The target was a GntR-family transcriptional regulator from Clostridium, possibly a single domain of the full protein. The site was a helical surface with a hydrophobic center and polar and charged residues around it.

Target sequence: MGTLVKQSLVDQIYIQIRDDIIEQVIPWGKRLNVNELQDKFGISSTPIREALNRLQKEGLIEYKNNIGASVISIEKKDIIEIQEVALTLDCAAIRYAIENGRIDEISNELLHNIKNFQEANDEIKRSESIEEFIRVFYKYADNSRLIAMSKLIKGQQSMLRSAYRKERDGMTSIDNHINIYNAVLEKNIDSAVTSMEKEYKQATEILLNCLVHRKSSDS

Starting minibinder, 69 residues: SEEKLLEKLEELAEGDAVAQLEVRGIISQVKFKDIDKVIEVLEKVIEKTKNKQIKEHAEKKLAKYKAKR

Predicted structure:
């Protein structure tokens, strides 16, 4: 409880619920009852509703008339759309970062994340290394609006990766990211984008197969 | 420094796959001023490296430095 002074009450409630959704503590489709959340956090409804409004704007929950708030359910079309927008934003970040011309700094940070991936001993750390690799491009793109607009999609991607973590274990390769690193060294935006498109095609296929297999197991 | 980077190139020339990525990064991004020294080091890298792509890249850079001499 000693960290409430460092963050607003709404921020702390938002972070806790967001992390619970992403880590599947609160599963897809689960109804979020404001009274139950009030009891859990020991507070009034106003900061709870504000936290839920932020989660809705980030696409993690939805409101249905006469039902209230619930965690979204992700279907095949949602996976495809999330990955298409994420690819578009990542490719914009790559272009802007390379055009800004700090290639030695970019390439050194990319190499650091490739090293972390190779040294990782579990899928969580491998996934973190890939996420940090991509974040380098947003850092050097130096566009706060691009970062702000990416938050919605990054949250939904985190939900997807976490939901299928076990099924995805051992399926991640660093090869496309190495190709992106080499393209950055040559300032070759088109080659970097092509490698990112290939990565997204492979990642989307894995996620869709996980969805299909899980639905078959449930029936 | 340029001299430390040249020592690093020699050290990493026989290294693992990640070391080879670092070698490519140094060769690609650094403009070496001591032409005779960089030629000497690149020839050593070409001899030592087991990575075909690094060898080809180093050979291209070696040719460019030799043309400046």
């Amino acid at each position: 409880m000693g960290t409430l002074v460092k963050q607003s009450l709404v921020d702390q409630i938002y972070i806790q619920i967001r992390d619970d959704i992403i880590e599947q503590v609160i599963p897809w489709g689960k109804r979020l009852n404001v009274n139950e959340l009030q009891d859990k956090f020991g507070i009034s409804s106003t900061p709870i509703r504000e936290a839920l409004n932020r989660l809705q704007k980030e696409g993690l929950i939805e409101y249905k008339n006469n039902i209230g708030a619930s965690v979204i359910s992700i279907e095949k079309k949602d996976i495809i759309e999330i990955q298409e927008v994420a690819l578009t934003l990542d490719c914009a970040a790559i272009r802007y970062a390379i055009e800004n011309g700090r290639i030695d700094e970019i390439s050194n940070e990319l190499l650091h994340n490739i090293k972390n991936f190779q040294e990782a001993n579990d899928e969580i750390k491998r996934s973190e290394s890939i996420e940090e690799f991509i974040r380098v491009f947003y850092k050097y793109a130096d566009n706060s609006r691009l970062i702000a607009m990416s938050k919605l999609i990054k949250g939904q991607q985190s939900m997807l990766r976490s939901a299928y973590r076990k099924e995805r274990d051992g399926m991640t390769s660093i090869d496309n990211h190495i190709n992106i690193y080499n393209a950055v060294l040559e300032k070759n935006i088109d080659s970097a984008v092509t490698s990112m498109e290939k990565e997204y095609k492979q990642a989307t296929e894995i996620l869709l197969n996980c969805l299909v297999h899980r639905k078959s197991s449930d029936s | 420094s340029e001299e430390k980077l040249l020592e690093k190139l020699e050290e990493l020339a026989e290294g693992d796959a990640v070391a080879q990525l670092e070698v490519r990064g140094i060769i690609s991004q650094v403009k070496f001023k001591d032409i005779d020294k960089v030629i000497e080091v690149l020839e050593k890298v070409i001899e030592k490296t087991k990575n075909k792509q690094i060898k080809e890249h180093a050979e291209k850079k070696l040719a460019k430095y030799k043309a400046k001499r």

All structures were computed, and every statement about binding is a prediction from the modeled interface rather than a measurement.

The binder met the target through helix 2. Its Leu21 lay among target Leu111, Ile114, Ile178 and Tyr181, with a backbone hydrogen bond to Tyr181. Binder Val18 and Glu22 engaged the Lys115 side of the site, while Arg24, Ser28 and Gln29 gathered around target Leu185. Each variant was compared with the parent sequence, the best design up to that point.

Were the binder to take on Q29I, the predicted result would be a loss of binding. Gln29 had rested against target Ile103 and Leu185 and hydrogen-bonded to the Leu185 backbone. The variant could not be placed reliably. Isoleucine's side chain cannot hydrogen-bond, which may have mattered despite the hydrophobic neighbors.

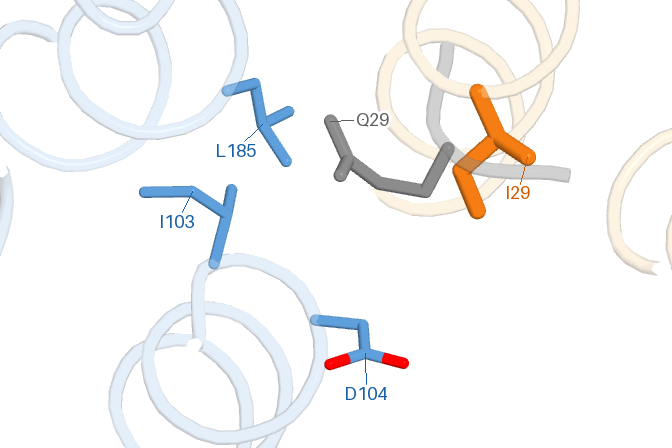
Q29I near target Ile103, Asp104 and Leu185, with the old side chain in gray, the new one in orange and target residues in blue. Here and below, any dashes link polar atoms that lie close in one sampled model; the text counts only contacts that most of the models share.

Binding was modeled for Q29N, which helped greatly. The shorter amide left target Ile103 and Leu185 to contact Asp104 and hydrogen-bond to Ser107, and binder Ser28 lost its bond to the Leu185 backbone. Asparagine's reach apparently suited these new polar partners. This variant became the parent sequence.

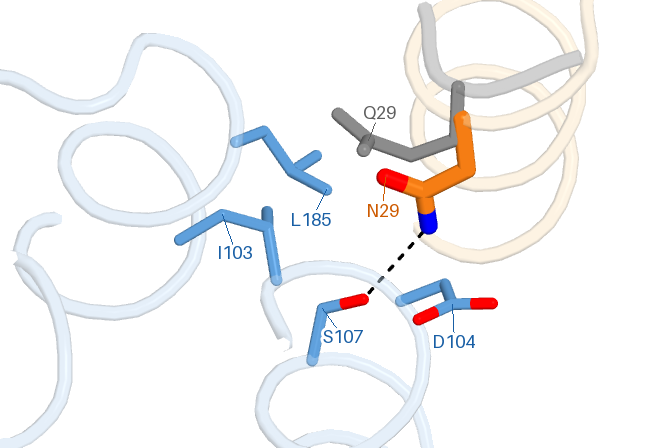
Q29N with target Ile103, Asp104, Ser107 and Leu185.

H57I on the target: a probable wash. Neither histidine nor isoleucine at this helix 4 position made lasting contact with the target, so there was little to gain or lose. His57 was retained.

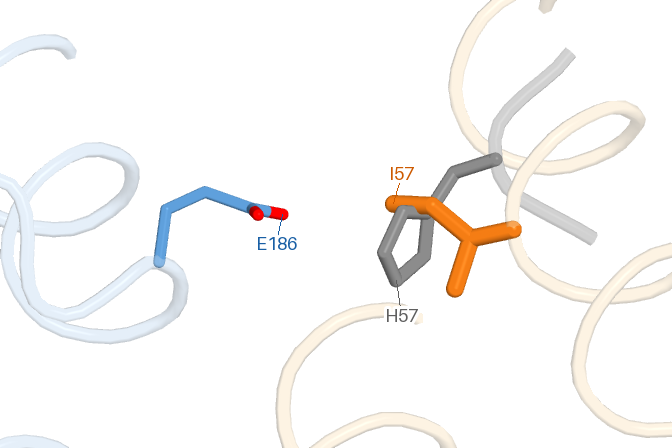
H57I with target Glu186.

For the V18N+L21W+R24A variant, predicted affinity fell sharply, and no dependable binding mode emerged. Val18 had touched target Lys115 and Gln118, Leu21 had filled the hydrophobic center, and Arg24 had hydrogen-bonded to Asn182 and formed a salt bridge with Glu186. Added polarity at 18, crowding at 21 or lost bonds at 24 could each have contributed.

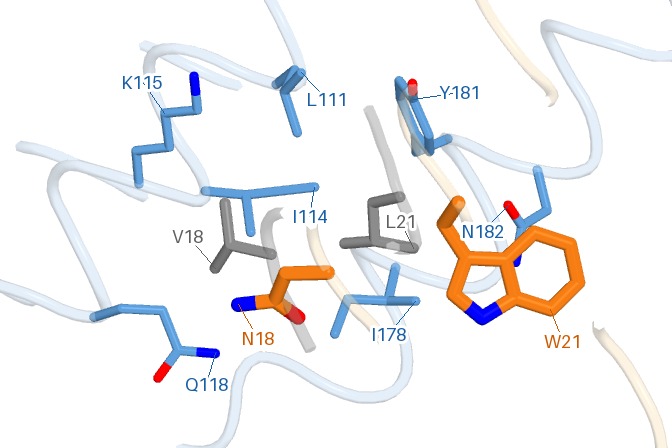
L21W and V18N laid onto the earlier design's pose, near target Leu111, Ile114, Lys115, Gln118, Ile178 and Tyr181.

R24N+G25D+S28G in the binder was expected to lower affinity severely, and its placement was uncertain. Asparagine lacked the charge and reach that Arg24 had offered target Glu186. Aspartate put a charge where Gly25 had only grazed Tyr181 and Leu185, and glycine removed the side chain that Ser28 had set against Leu185. These effects could not be separated.

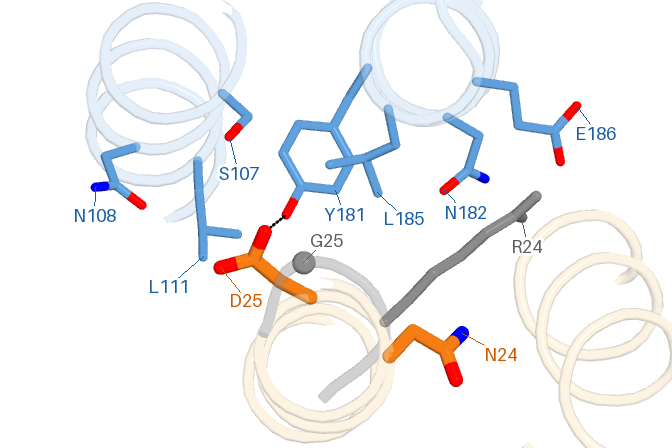
G25D and R24N near target Tyr181, Asn182, Leu185 and Glu186.

Were the binder to take on R24H+V30H+N51E, the predicted result would be improved binding. His24 kept arginine's hydrogen bond to target Asn182 and its contact with Leu185, and replaced the Glu186 salt bridge with a hydrogen bond. Loop positions 30 and 51 had no stable target contact before or after. His24 was thus a plausible source of the gain, though it was not tested alone. All three mutations were carried forward.

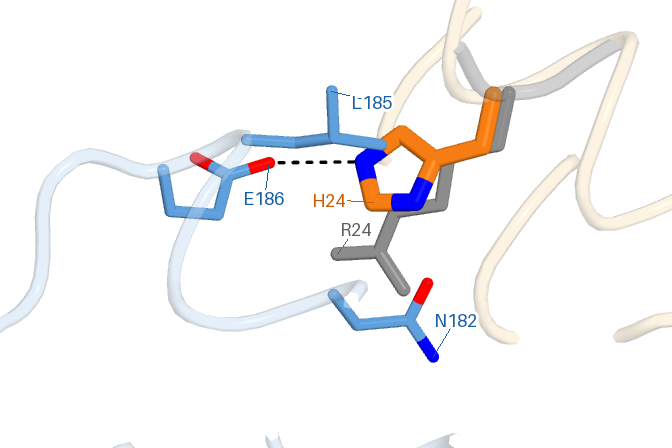
R24H with target Asn182, Leu185 and Glu186.

Binding was modeled for L21N+E22L+G25A, which hurt badly and left no trustworthy complex. Asparagine brought a polar group into the hydrophobic center, leucine could not reproduce Glu22's salt bridge to target Lys115, and alanine added bulk near Tyr181 and Leu185. Any of these might have been responsible.

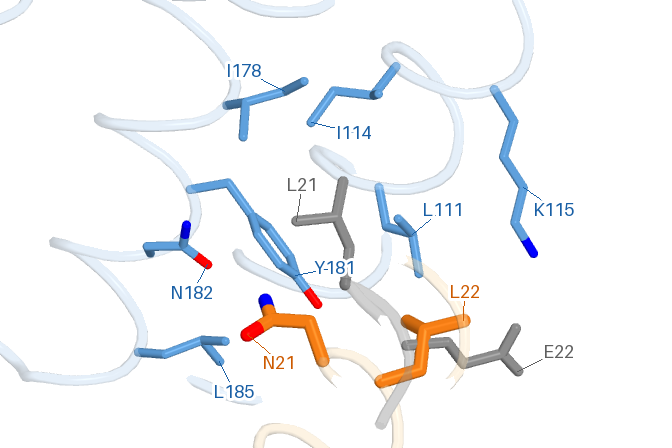
L21N and E22L laid onto the earlier design's pose, near target Leu111, Ile114, Lys115, Ile178 and Tyr181.

N29Y on the target: probable severe impairment. The model found no convincing arrangement for this variant. A large aromatic ring was presumably a poor substitute for the compact amide that had fitted beside target Asp104 and bonded to Ser107.

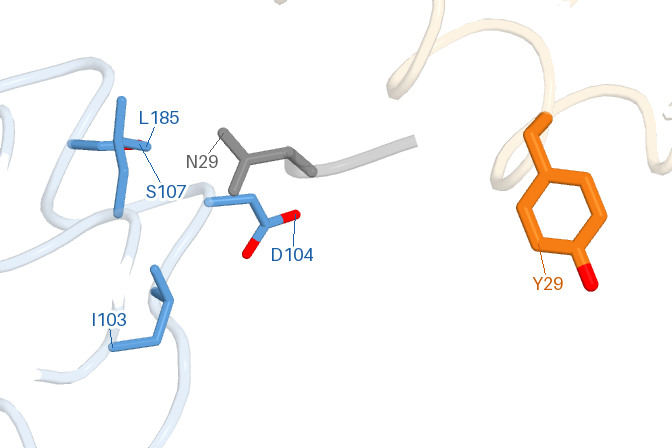
N29Y laid onto the earlier design's pose, with target Ile103, Asp104, Ser107 and Leu185.

For the L21Y variant, predicted affinity dropped steeply, and the binder's position became unreliable. This mutation isolated position 21. The space among target Leu111, Ile114, Ile178 and Tyr181 seemed to suit leucine's size and nonpolar surface, whereas tyrosine brought a rigid ring and a hydroxyl.

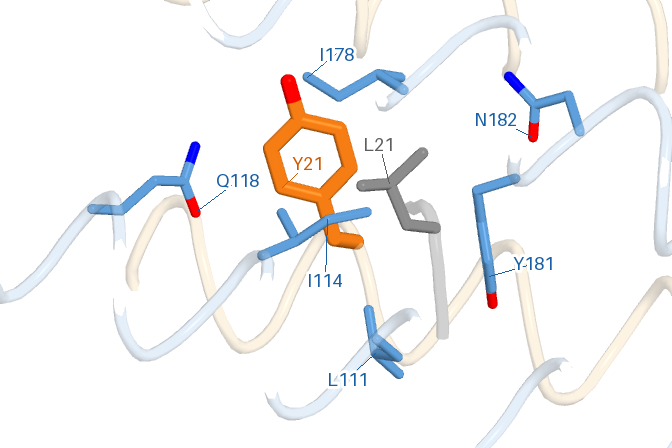
L21Y among target Leu111, Ile114, Gln118, Ile178, Tyr181 and Asn182.

L21F+E22N+N29T in the binder was expected to weaken binding greatly, with no clear docking arrangement. Phenylalanine enlarged the central side chain, asparagine removed the charge paired with target Lys115, and threonine replaced the amide bonded to Ser107. The loss could not be assigned to any single mutation.

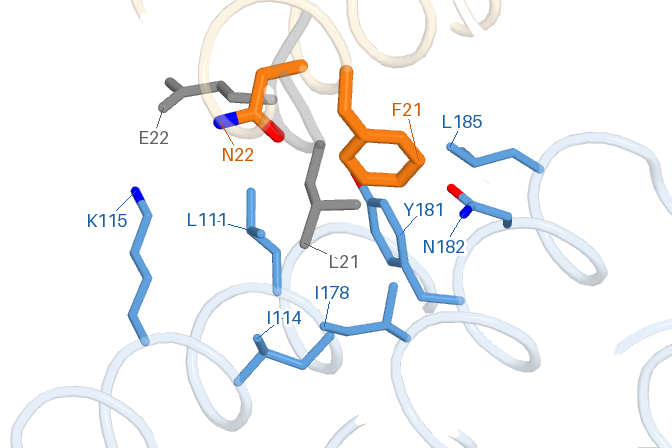
L21F and E22N laid onto the earlier design's pose, near target Leu111, Ile114, Lys115, Ile178 and Tyr181.

Were the binder to take on S28F, the predicted result would be a large loss of binding. Ser28 had sat directly against target Leu185, and the variant could not be docked with confidence. Phenylalanine normally pairs well with leucine, so lack of room was the likelier problem.

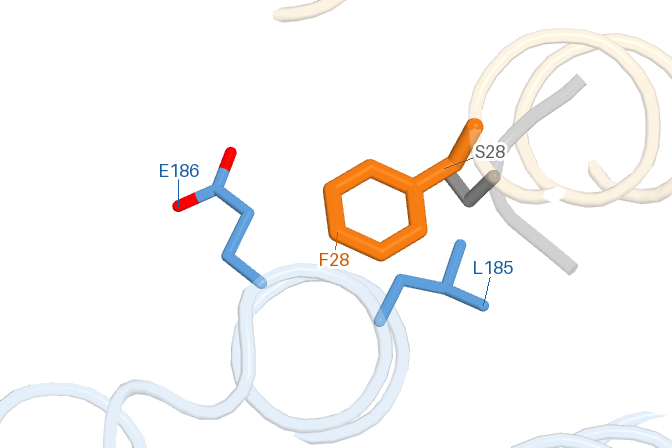
S28F with target Leu185 and Glu186.

Binding was modeled for L21F+H24Y+G25Y, which hurt severely. No credible complex was obtained. Large rings replaced the central Leu21, the His24 that had bonded to target Asn182 and Glu186, and the tiny Gly25. Together they probably crowded the face of helix 2.

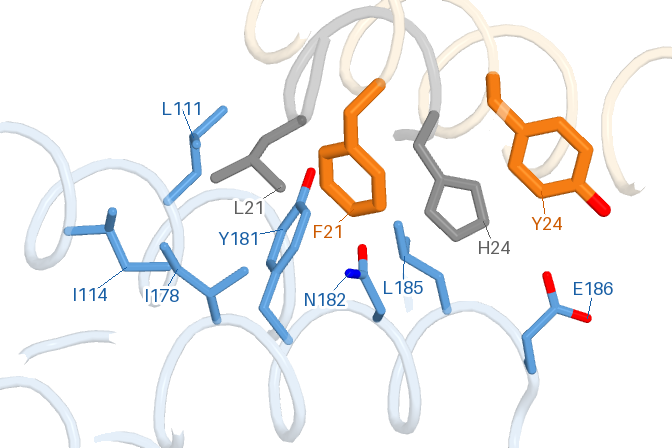
L21F and H24Y laid onto the earlier design's pose, near target Leu111, Ile114, Ile178, Tyr181, Asn182 and Glu186.

H57Y on the target: probably no real change. In this parent sequence, His57 touched and hydrogen-bonded to target Glu186, while tyrosine made no persistent contact. That bond apparently contributed little here. The mutation was not kept.

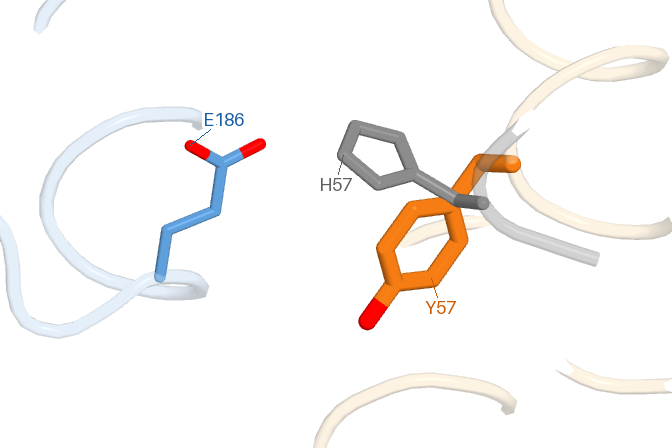
H57Y with target Glu186.

For the S28A variant, predicted affinity rose. Alanine preserved the contact with target Leu185, and its small, nonpolar, helix-favoring side chain plausibly suited this tight spot. Elsewhere, binder Gln53 gained contact with Asn182 and a hydrogen bond to Glu186, while Glu22 shifted from Leu111 toward Lys115. This became the new parent sequence.

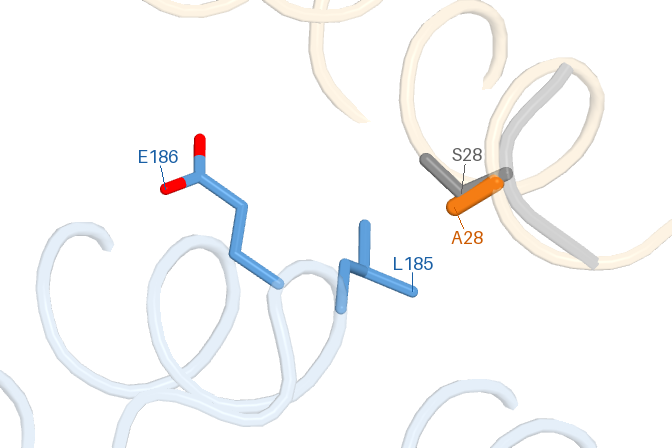
S28A with target Leu185 and Glu186.

V18I+K33E+I35V in the binder was expected to lower affinity. Val18 had by now touched only target Lys115, whereas Ile18 also reached Ile114 and Gln118. Positions 33 and 35 stayed off the interface. Binder Glu22 regained Leu111, Gln53 reached Asp175 and His57 reached Asn182, but the Glu22 salt bridge to Lys115 and the His24 hydrogen bond to Asn182 disappeared. Those losses may have outweighed the extra packing, and the parent sequence stood.

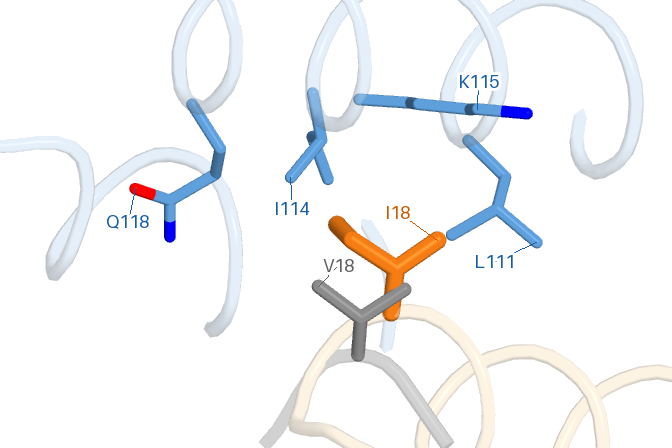
V18I with target Leu111, Ile114, Lys115 and Gln118.

Were the binder to take on A17Q+V23A+E56A, the predicted result would be stronger binding. Ala17 had made no stable contact, but the longer Gln17 hydrogen-bonded to target Gln118 and lay against Ile178. Positions 23 and 56 remained off the interface. Binder Gln53 moved its hydrogen bond from Glu186 to Asn182, and Glu22 settled back against Leu111. Gln17 offered the most direct explanation, although it was not isolated. All three mutations were kept.

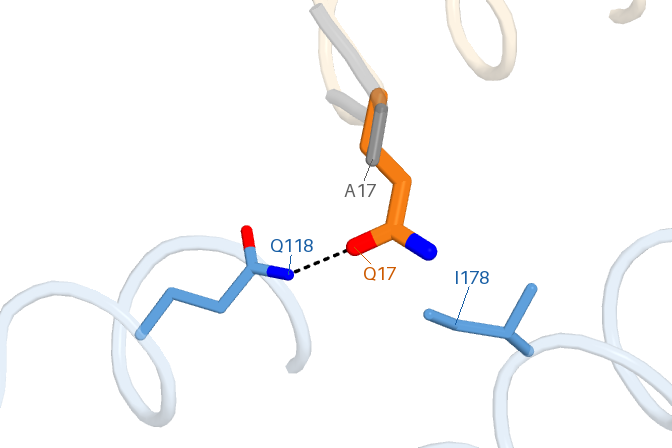
A17Q with target Gln118 and Ile178.

Binding was modeled for H57I in this parent sequence, and it hurt. His57 had rested against target Glu186, which isoleucine only brushed. The same mutation had been neutral when His57 made no contact, suggesting that its cost depended on the surrounding design. The contacts did not fully explain this, since tyrosine had earlier given up Glu186 without a predicted penalty.

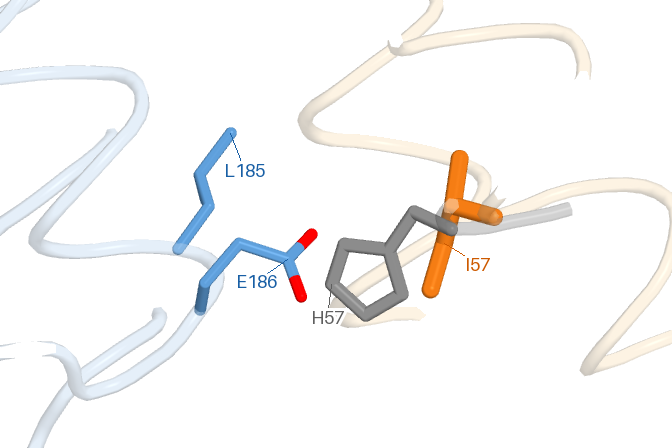
H57I with target Leu185 and Glu186.

The best design carried A17Q+V23A+R24H+S28A+Q29N+V30H+N51E+E56A. It was predicted to bind far better than the starting sequence, with a confidently modeled interface.

Final sequence: SEEKLLEKLEELAEGDQVAQLEAHGIIANHKFKDIDKVIEVLEKVIEKTKEKQIKAHAEKKLAKYKAKR

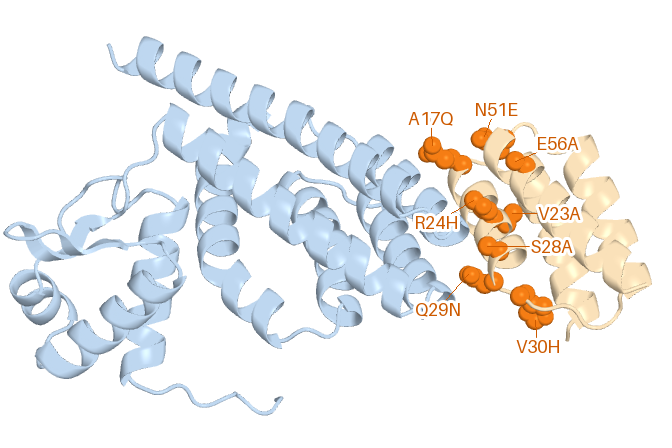
The final complex, with the target in pale blue, the binder in pale orange and side chains that differ from the start as orange spheres.

For this target, the predictions favored a helix with leucine at binder position 21, seated among target Leu111, Ile114, Ile178 and Tyr181. Small residues belonged beside Leu185: alanine at 28 and probably glycine at 25, which was only changed alongside other positions. Around this center, the favored design placed polar side chains of suitable reach: Asn29 at target Ser107, His24 and Gln53 at Asn182, Gln17 at Gln118, and the acidic Glu22 at Lys115. Val18 added a modest nonpolar contact with Lys115, and His57 was worth keeping beside Glu186.

The predictions argued against aromatic bulk at 21, 28 or 29, and against isoleucine at 29 or, in the final design, at 57. Combinations that stripped away the polar links to Lys115 or Asn182 also fared poorly, even when packing increased.